Side-chain replacements in a nanobody against a Psychroflexus thioredoxin-like protein

The target was a putative thioredoxin disulfide isomerase from Psychroflexus. Its site comprised one face of a helix and the neighboring loops, which offered aromatic rings, basic side chains and exposed backbone.

Target sequence: MKLTALIMFLCLGLTSFAQDWTYDIEEAKTQAKKNNKDILLLFSGSDWCAPCIKLDRQIWQSEQFKAHASEKLILVRADFPRRKSNKPSKAIQDKNNALAAEYNTSGYFPFVLLLNSEGEVLNKLGYKNISPNDYITAIYAK

Starting nanobody sequence: QVQLQESGGGLVQAGGSLRLSCAASGNIDDLFNMGWYRQAPGKEREFVAAIILGVKTNYADSVKGRFTISRDNAKNTVYLQMNSLKPEDTAVYYCASLFGGYWGQGTQVTVSS

Predicted structure:
């Protein structure tokens, strides 16, 4: 009984909510308006871009970022994997290319943008080897 | 998989012109968004020009009005027409599949004063 209760407590304490990254910027704008949130737009190369992979491991998967994002942000990811097995559907690839044509015309990776609910750019940054809390501060700094 | 091969680099006098070519082959889905970057010795690689979705162009401020990117879809080749060249344009020029992470080997452009 006590060991089973401890395991249940540890499982509840270890369960973290999955991040809800969407590919749909228009849905994101709608949700951002409804919930009075900003949008974080990420351009990533998930299977070839070493600083993109570091950013994911160090920042996006941190409990500090997950807690902040669930409260303050709508998350949009435009991922451009290289391996055929990792490529999304044609429809998603087309949306990712359209996002790049609007927000990442210079082809930077990783590229992180803070947008308001109308899709206007408030800030942009790349990879930084800093703590999750410092990165969150940097997302909003000019 | 994508293969990119640049050509057309060389030595040119200031005020002259060069046309760079980038022959591309491979998965067409990785070839919609193409660009040119350059790197001078001791400097970071910098953006020069891009053609997005096969039609939309973007240029670095330092080359606007002098450089033109274009694409021949039948030949799957991207061009960079460089006019009114300056010594500060001296660099290795790289063709890239934007967002696919593919790069060519580079072609040297040297502009003498």
């Amino acid at each position: 009984m006590k060991l089973t209760a401890l395991i249940m407590f540890l499982c509840l304490g270890l369960t973290s909510f999955a991040q809800d990254w969407t590919y749909d910027i228009e849905e994101a704008k709608t949700q951002a308006k409804k919930n009075n949130k900003d949008i974080l737009l990420l351009f990533s190369g998930s299977d070839w871009c070493a600083p993109c992979i570091k950013l994911d491991r160090q920042i996006w998967q941190s409990e500090q970022f997950k807690a902040h994002a669930s409260e303050k942000l709508i998350l949009v990811r435009a991922d451009f994997p290289r391996r055929k097995s990792n490529k999304p559907s044609k429809a998603i690839q087309d949306k990712n290319n359209a996002l790049a044509a609007e927000y990442n015309t210079s082809g930077y990776f990783p590229f992180v943008l803070l947008l308001n609910s109308e899709g206007e750019v408030l800030n942009k940054l790349g990879y930084k080897n800093i703590s999750p809390n410092d990165y969150i501060t940097a997302i909003y700094a000019k | 998989q994508v293969q990119l091969q640049e050509s057309g680099g060389g030595l040119v006098q200031a005020g002259g012109s060069l046309r760079l070519s980038c022959a591309a082959s491979g998965n067409i889905d990785d070839l919609f968004n193409m660009g040119w970057y350059r790197q001078a010795p001791g400097k970071e690689r910098e953006f020069v020009a891009a053609i997005i979705l096969g039609v939309k162009t973007n240029y670095a401020d330092s080359v606007k009005g002098r450089f033109t990117i274009s694409r021949d879809n039948a030949k799957n080749t991207v061009y960079l027409q460089m006019n009114s060249l300056k010594p500060e344009d001296t660099a290795v020029y790289y063709c890239a599949s934007l967002f696919g992470g593919y790069w060519g080997q580079g072609t040297q452009v040297t502009v003498s004063s």

All structures and binding effects described here were computed, and none was measured. Residues are numbered sequentially along each chain, without an antibody numbering scheme. A script chose the replacements and applied them to the best design so far, called the parent sequence.

The first mutant carried G100N in the binder's CDR3 loop, where Gly100 made a backbone hydrogen bond to target Arg82. Computationally, it bound more favorably than the parent sequence, and G100N was kept. Asn100 made the same bond, so the contacts did not explain the gain. Replacing a flexible glycine may have steadied the loop.

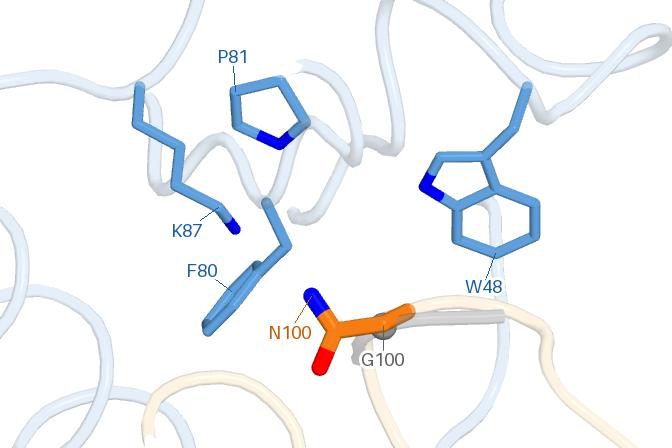
Binder G100N near target Trp48, Phe80, Pro81 and Lys87, with the old side chain gray, the new one orange and target residues blue. Dashes in these pictures mark polar contacts in a single prediction; the description keeps to bonds found in a majority of the models.

L53W and L98N came together. Binder Leu53, in CDR2, rested on target Asn97 and Ala101, while Leu98, in CDR3, grazed target Ser106, Gly107 and Phe109. The mutant was predicted to be a far poorer binder and was dropped. It could not be placed reliably on the target. Added bulk at 53 or polarity at 98 could have been responsible.

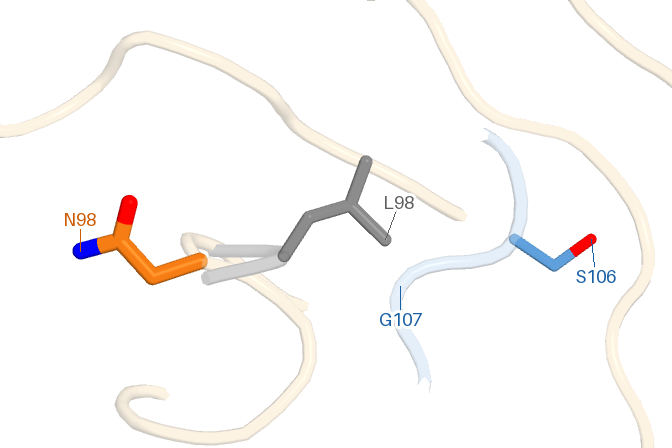
Binder L98N, overlaid on the parent pose, near target Ser106 and Gly107.

N33W replaced a CDR1 asparagine that hydrogen-bonded to target Asn97. Predicted binding improved, and the replacement joined the parent sequence. Trp33 hydrogen-bonded to the backbone of target Thr105 and lay against Ser106 and Gly107. An indole offers both a flat face and a hydrogen-bond donor, which probably suited this exposed loop. Elsewhere, binder Phe32 gained packing against target Asn97 and Ala100, and binder Phe99 against target Asn104. Binder Leu53 lost its helix contacts, and binder Asn58 its bond to the target's Thr105 backbone.

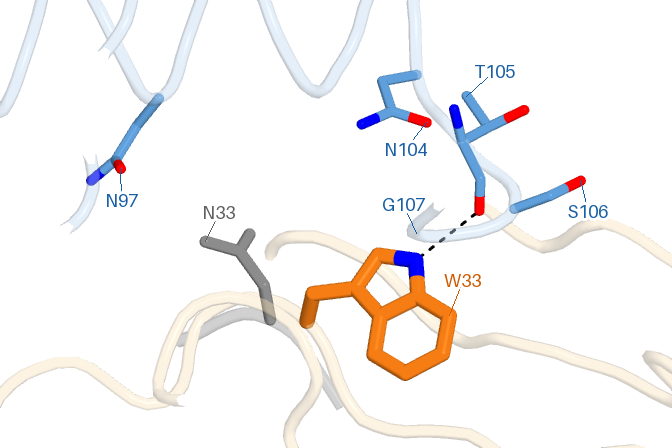
Binder N33W near target Asn97, Thr105, Ser106 and Gly107.

F32T was paired with N100G. Binder Phe32, in CDR1, touched target Phe80, Asn97 and Ala100, and the backbone of binder Asn100 bonded to target Arg82. The computed verdict was detrimental, so the parent sequence stayed. Gly100 kept the bond, but Thr32 only brushed target Asn97. Binder Trp33 lost its hydrogen bond, and binder Phe99 traded target Asn104 and Gly107 for Asn97. Lost aromatic packing and renewed flexibility may both have contributed.

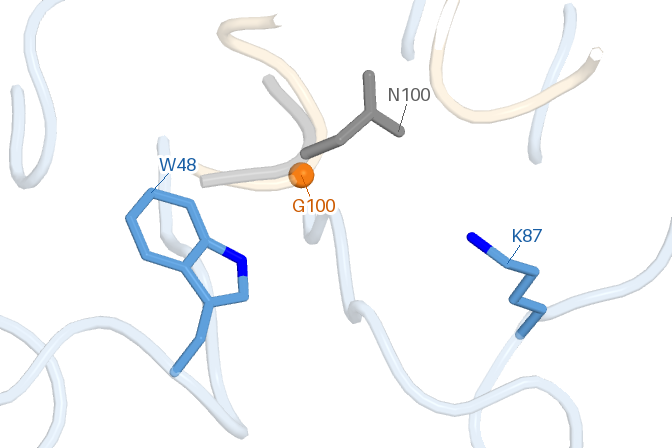
Binder N100G near target Trp48 and Lys87.

W33Y and I52L changed the tryptophan lying along target Thr105 to Gly107 and a CDR2 isoleucine touching target Ala101 and Thr105. Predicted affinity was far lower, and neither was kept. No dependable bound structure emerged. Both replacements preserved general chemical character, which suggested that exact shape mattered at one or both positions.

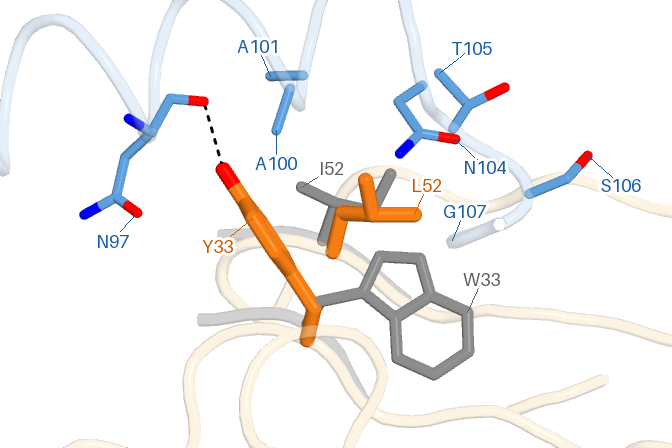
Binder W33Y and I52L near target Ala101, Thr105, Ser106 and Gly107.

F99W enlarged the CDR3 ring seated among target Phe80, Ala100, Asn104, Gly107 and Phe109. In the model, this mutant bound much less favorably than the parent sequence and was discarded. Trp99 packed only against target Phe80 and Asn97, and binder Phe32 lost contact with target Ala100. The larger ring probably did not fit the same hollow.

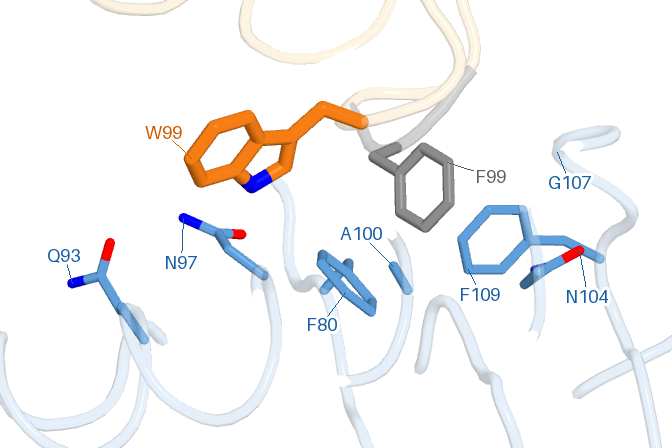
Binder F99W near target Phe80, Asn97, Ala100 and Phe109.

F32N and F99V removed two binder rings that both touched target Phe80 and Ala100. The result was expected to be a far poorer binder and was set aside. Its position on the target was uncertain, but a small polar group and a short branched one would plausibly cover much less of this nonpolar patch.

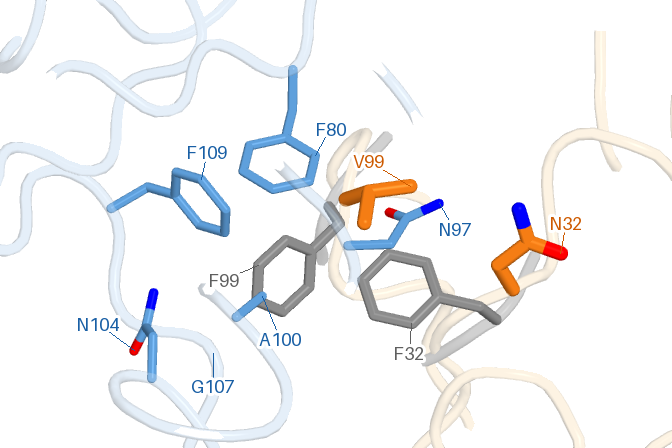
Binder F32N and F99V near target Phe80, Asn97, Ala100 and Phe109.

A50Y and I52T altered CDR2, where Ala50 lightly touched target Thr105 and Ile52 sat against target Ala101 and Thr105. Predicted binding weakened sharply, and the parent sequence stood. There was no trustworthy arrangement to inspect. Tyrosine may have crowded the target loop, or threonine may have supplied too little nonpolar surface.

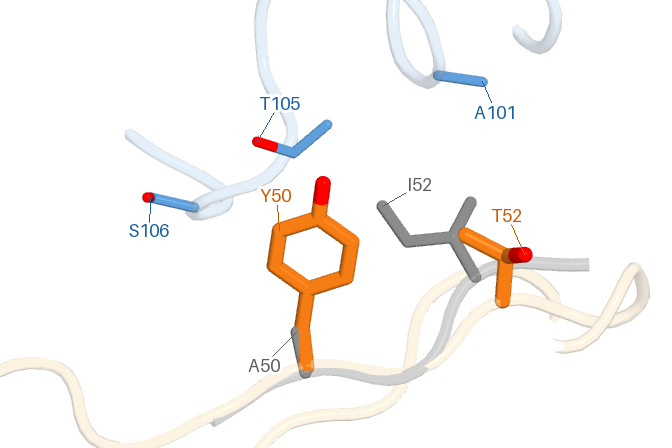
Binder A50Y and I52T, overlaid on the parent pose, near target Ala101, Thr105 and Ser106.

F32V came with G101M. Binder Phe32 contacted target Phe80, Asn97 and Ala100, while binder Gly101, in CDR3, bonded through its backbone to target Arg82. The calculation judged the pair strongly detrimental, and it was dropped. Without a reliable complex, the cause remained open: either losing the ring or adding bulk at the glycine could have hurt.

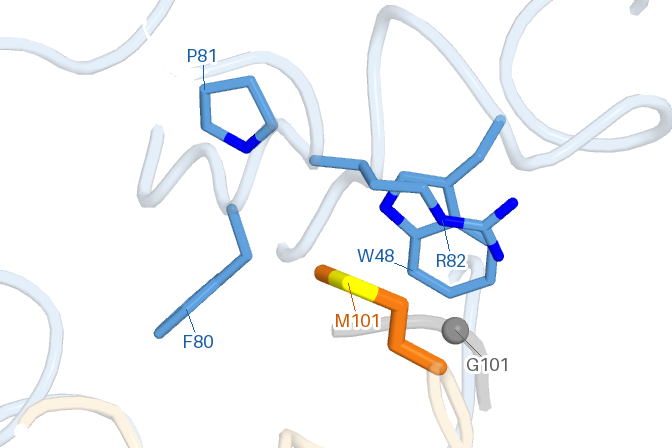
Binder G101M near target Trp48, Phe80, Pro81 and Arg82.

F99L put an aliphatic side chain in place of the ring that bridged the target's helix and loops. Modelled affinity was far lower, so Phe99 stayed. Leu99 still touched target Phe80, Ala100 and Phe109, but no longer Asn104 or Gly107. Binder Trp33 lost its hydrogen bond and gained helix contacts, binder Phe32 left target Ala100, and binder Tyr37 gained a bond to the target's Gly107 backbone. Taken with F99W, this suggested that the hollow needed phenylalanine's shape as well as its hydrophobicity.

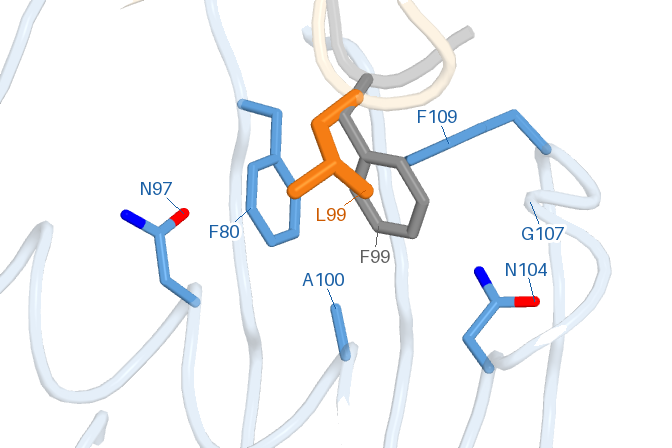
Binder F99L near target Phe80, Ala100, Asn104, Gly107 and Phe109.

G101I changed only the glycine whose backbone bonded to target Arg82. Computationally, the mutant bound far less favorably and was not retained. Ile101 pressed against target Trp48 and Arg82, but the hydrogen bond disappeared, and binder Phe32 and Trp33 both lost packing. A bulky side chain here probably disturbed the binder's seating, which would also fit the mutant containing G101M.

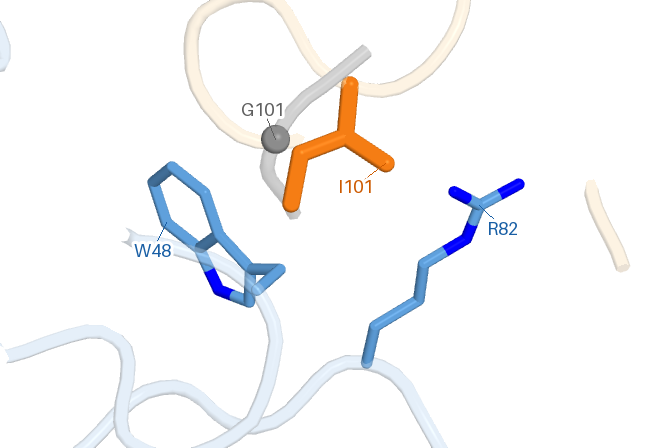
Binder G101I near target Trp48 and Arg82.

I52N and Y102E replaced the isoleucine on target Ala101 and Thr105 and a CDR3 tyrosine lying against target Arg82. This was predicted to be a much poorer binder and was discarded, with no well-defined binding mode. Glutamate can pair with arginine, but any such attraction apparently did not make up for the packing surface removed.

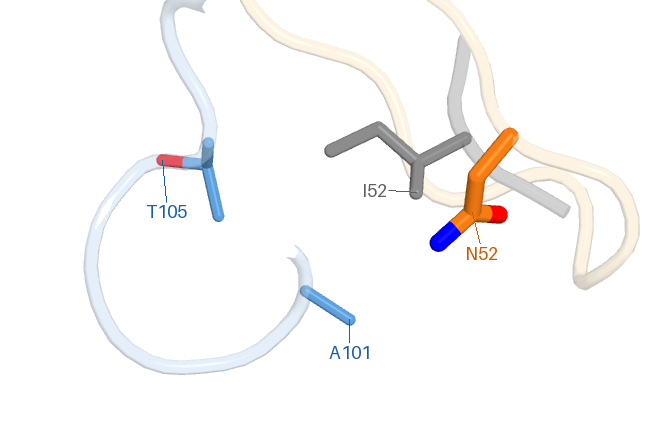
Binder I52N near target Ala101 and Thr105.

F99V and Y102E were then combined, changing the binder rings beside target Phe80 and Phe109 and beside target Arg82, respectively. Computed binding weakened greatly, leaving the parent sequence in place. The model gave no dependable placement. The loss agreed with the other replacements of Phe99, so the glutamate's own effect remained unknown.

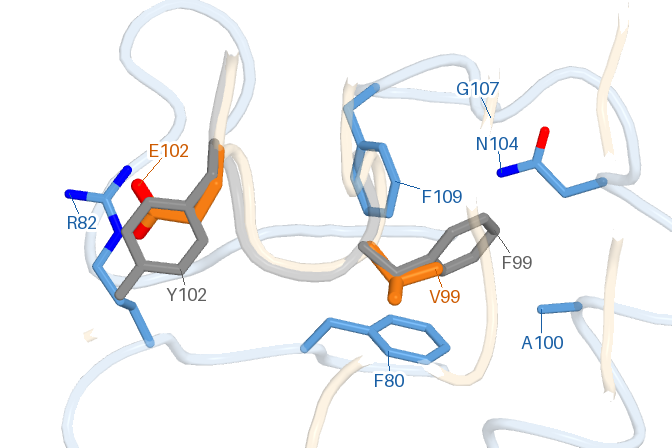
Binder F99V and Y102E, overlaid on the parent pose, near target Phe80, Arg82 and Phe109.

N100Y placed a ring on the binder residue whose backbone bonded to target Arg82. The predicted effect was detrimental, and Asn100 stayed. Tyr100 preserved that bond, packed against target Phe80 and Pro81, and hydrogen-bonded to target Gln93. These added contacts did not explain the decline, though accommodating the ring may have strained the loop.

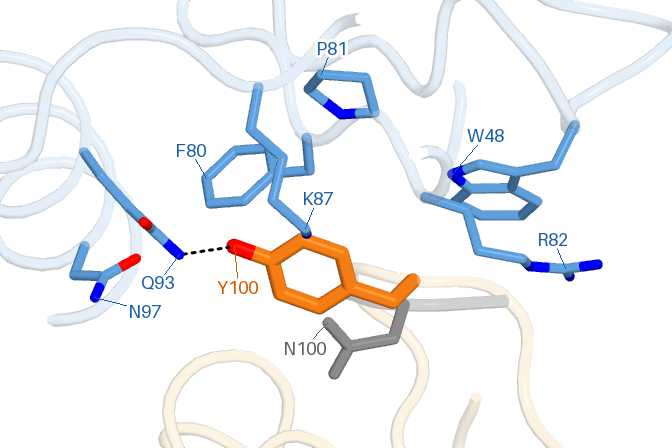
Binder N100Y near target Phe80, Pro81, Arg82 and Gln93.

L98A and N100T flanked binder Phe99. Leu98 now rested on target Gly107, and the Asn100 backbone bonded to target Arg82. Predicted affinity was far higher than for the parent sequence, and both replacements were kept. Ala98 and Thr100 preserved those contacts, while binder Tyr37, in the framework, gained a hydrogen bond to the target's Gly107 backbone. Alanine may have allowed a closer fit, and branched threonine may have stiffened CDR3, but neither was tested alone. The new bond was unlikely to be the whole explanation, since it had also appeared with F99L.

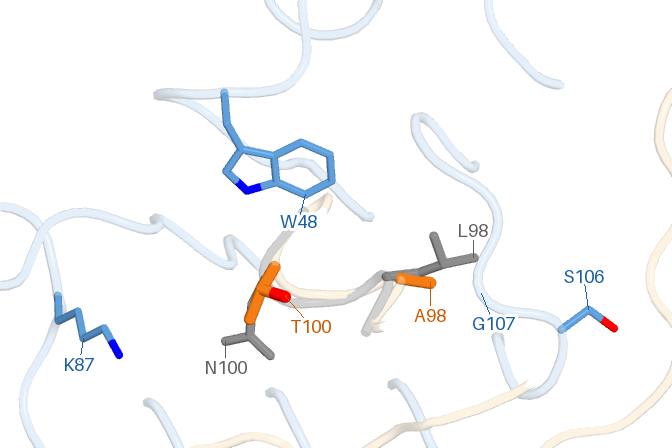
Binder L98A and N100T near target Trp48, Lys87, Ser106 and Gly107.

That mutant was the best overall. It differed from the start by N33W, L98A and G100T, and was predicted to bind far better, with a confidently modelled interface.

Final nanobody sequence: QVQLQESGGGLVQAGGSLRLSCAASGNIDDLFWMGWYRQAPGKEREFVAAIILGVKTNYADSVKGRFTISRDNAKNTVYLQMNSLKPEDTAVYYCASAFTGYWGQGTQVTVSS

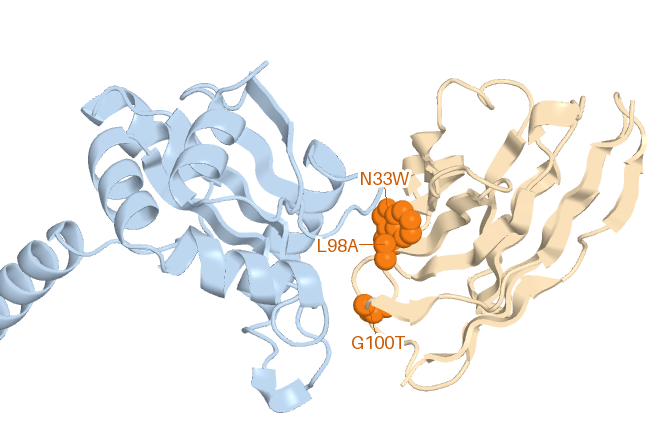
The whole final complex, with the target pale blue, the binder pale orange and side chains that differ from the start as orange spheres.

The predictions favored a binder with Phe99 in the hollow by target Phe80 and Phe109, and Trp33 along target Thr105 to Gly107. Binder Phe32 and Ile52 covered the helix, and binder Tyr102 packed against and hydrogen-bonded to target Arg82, although these three were only changed in pairs. Around them, binder Asp30 formed a salt bridge with target Lys87, binder Phe47 touched target Ser106, and binder Tyr37, Lys56 and Asn58 supplied hydrogen bonds. None of those five was varied.

Beside binder Phe99, the predictions favored compact residues: alanine at 98 together with threonine at 100, and glycine at 101, with the backbone at 100 and 101 bonded to target Arg82. They disfavored a larger or nonaromatic side chain at 99, bulk at 100 or 101, and paired replacements that exchanged the aromatic or isoleucine contacts for smaller or more polar groups.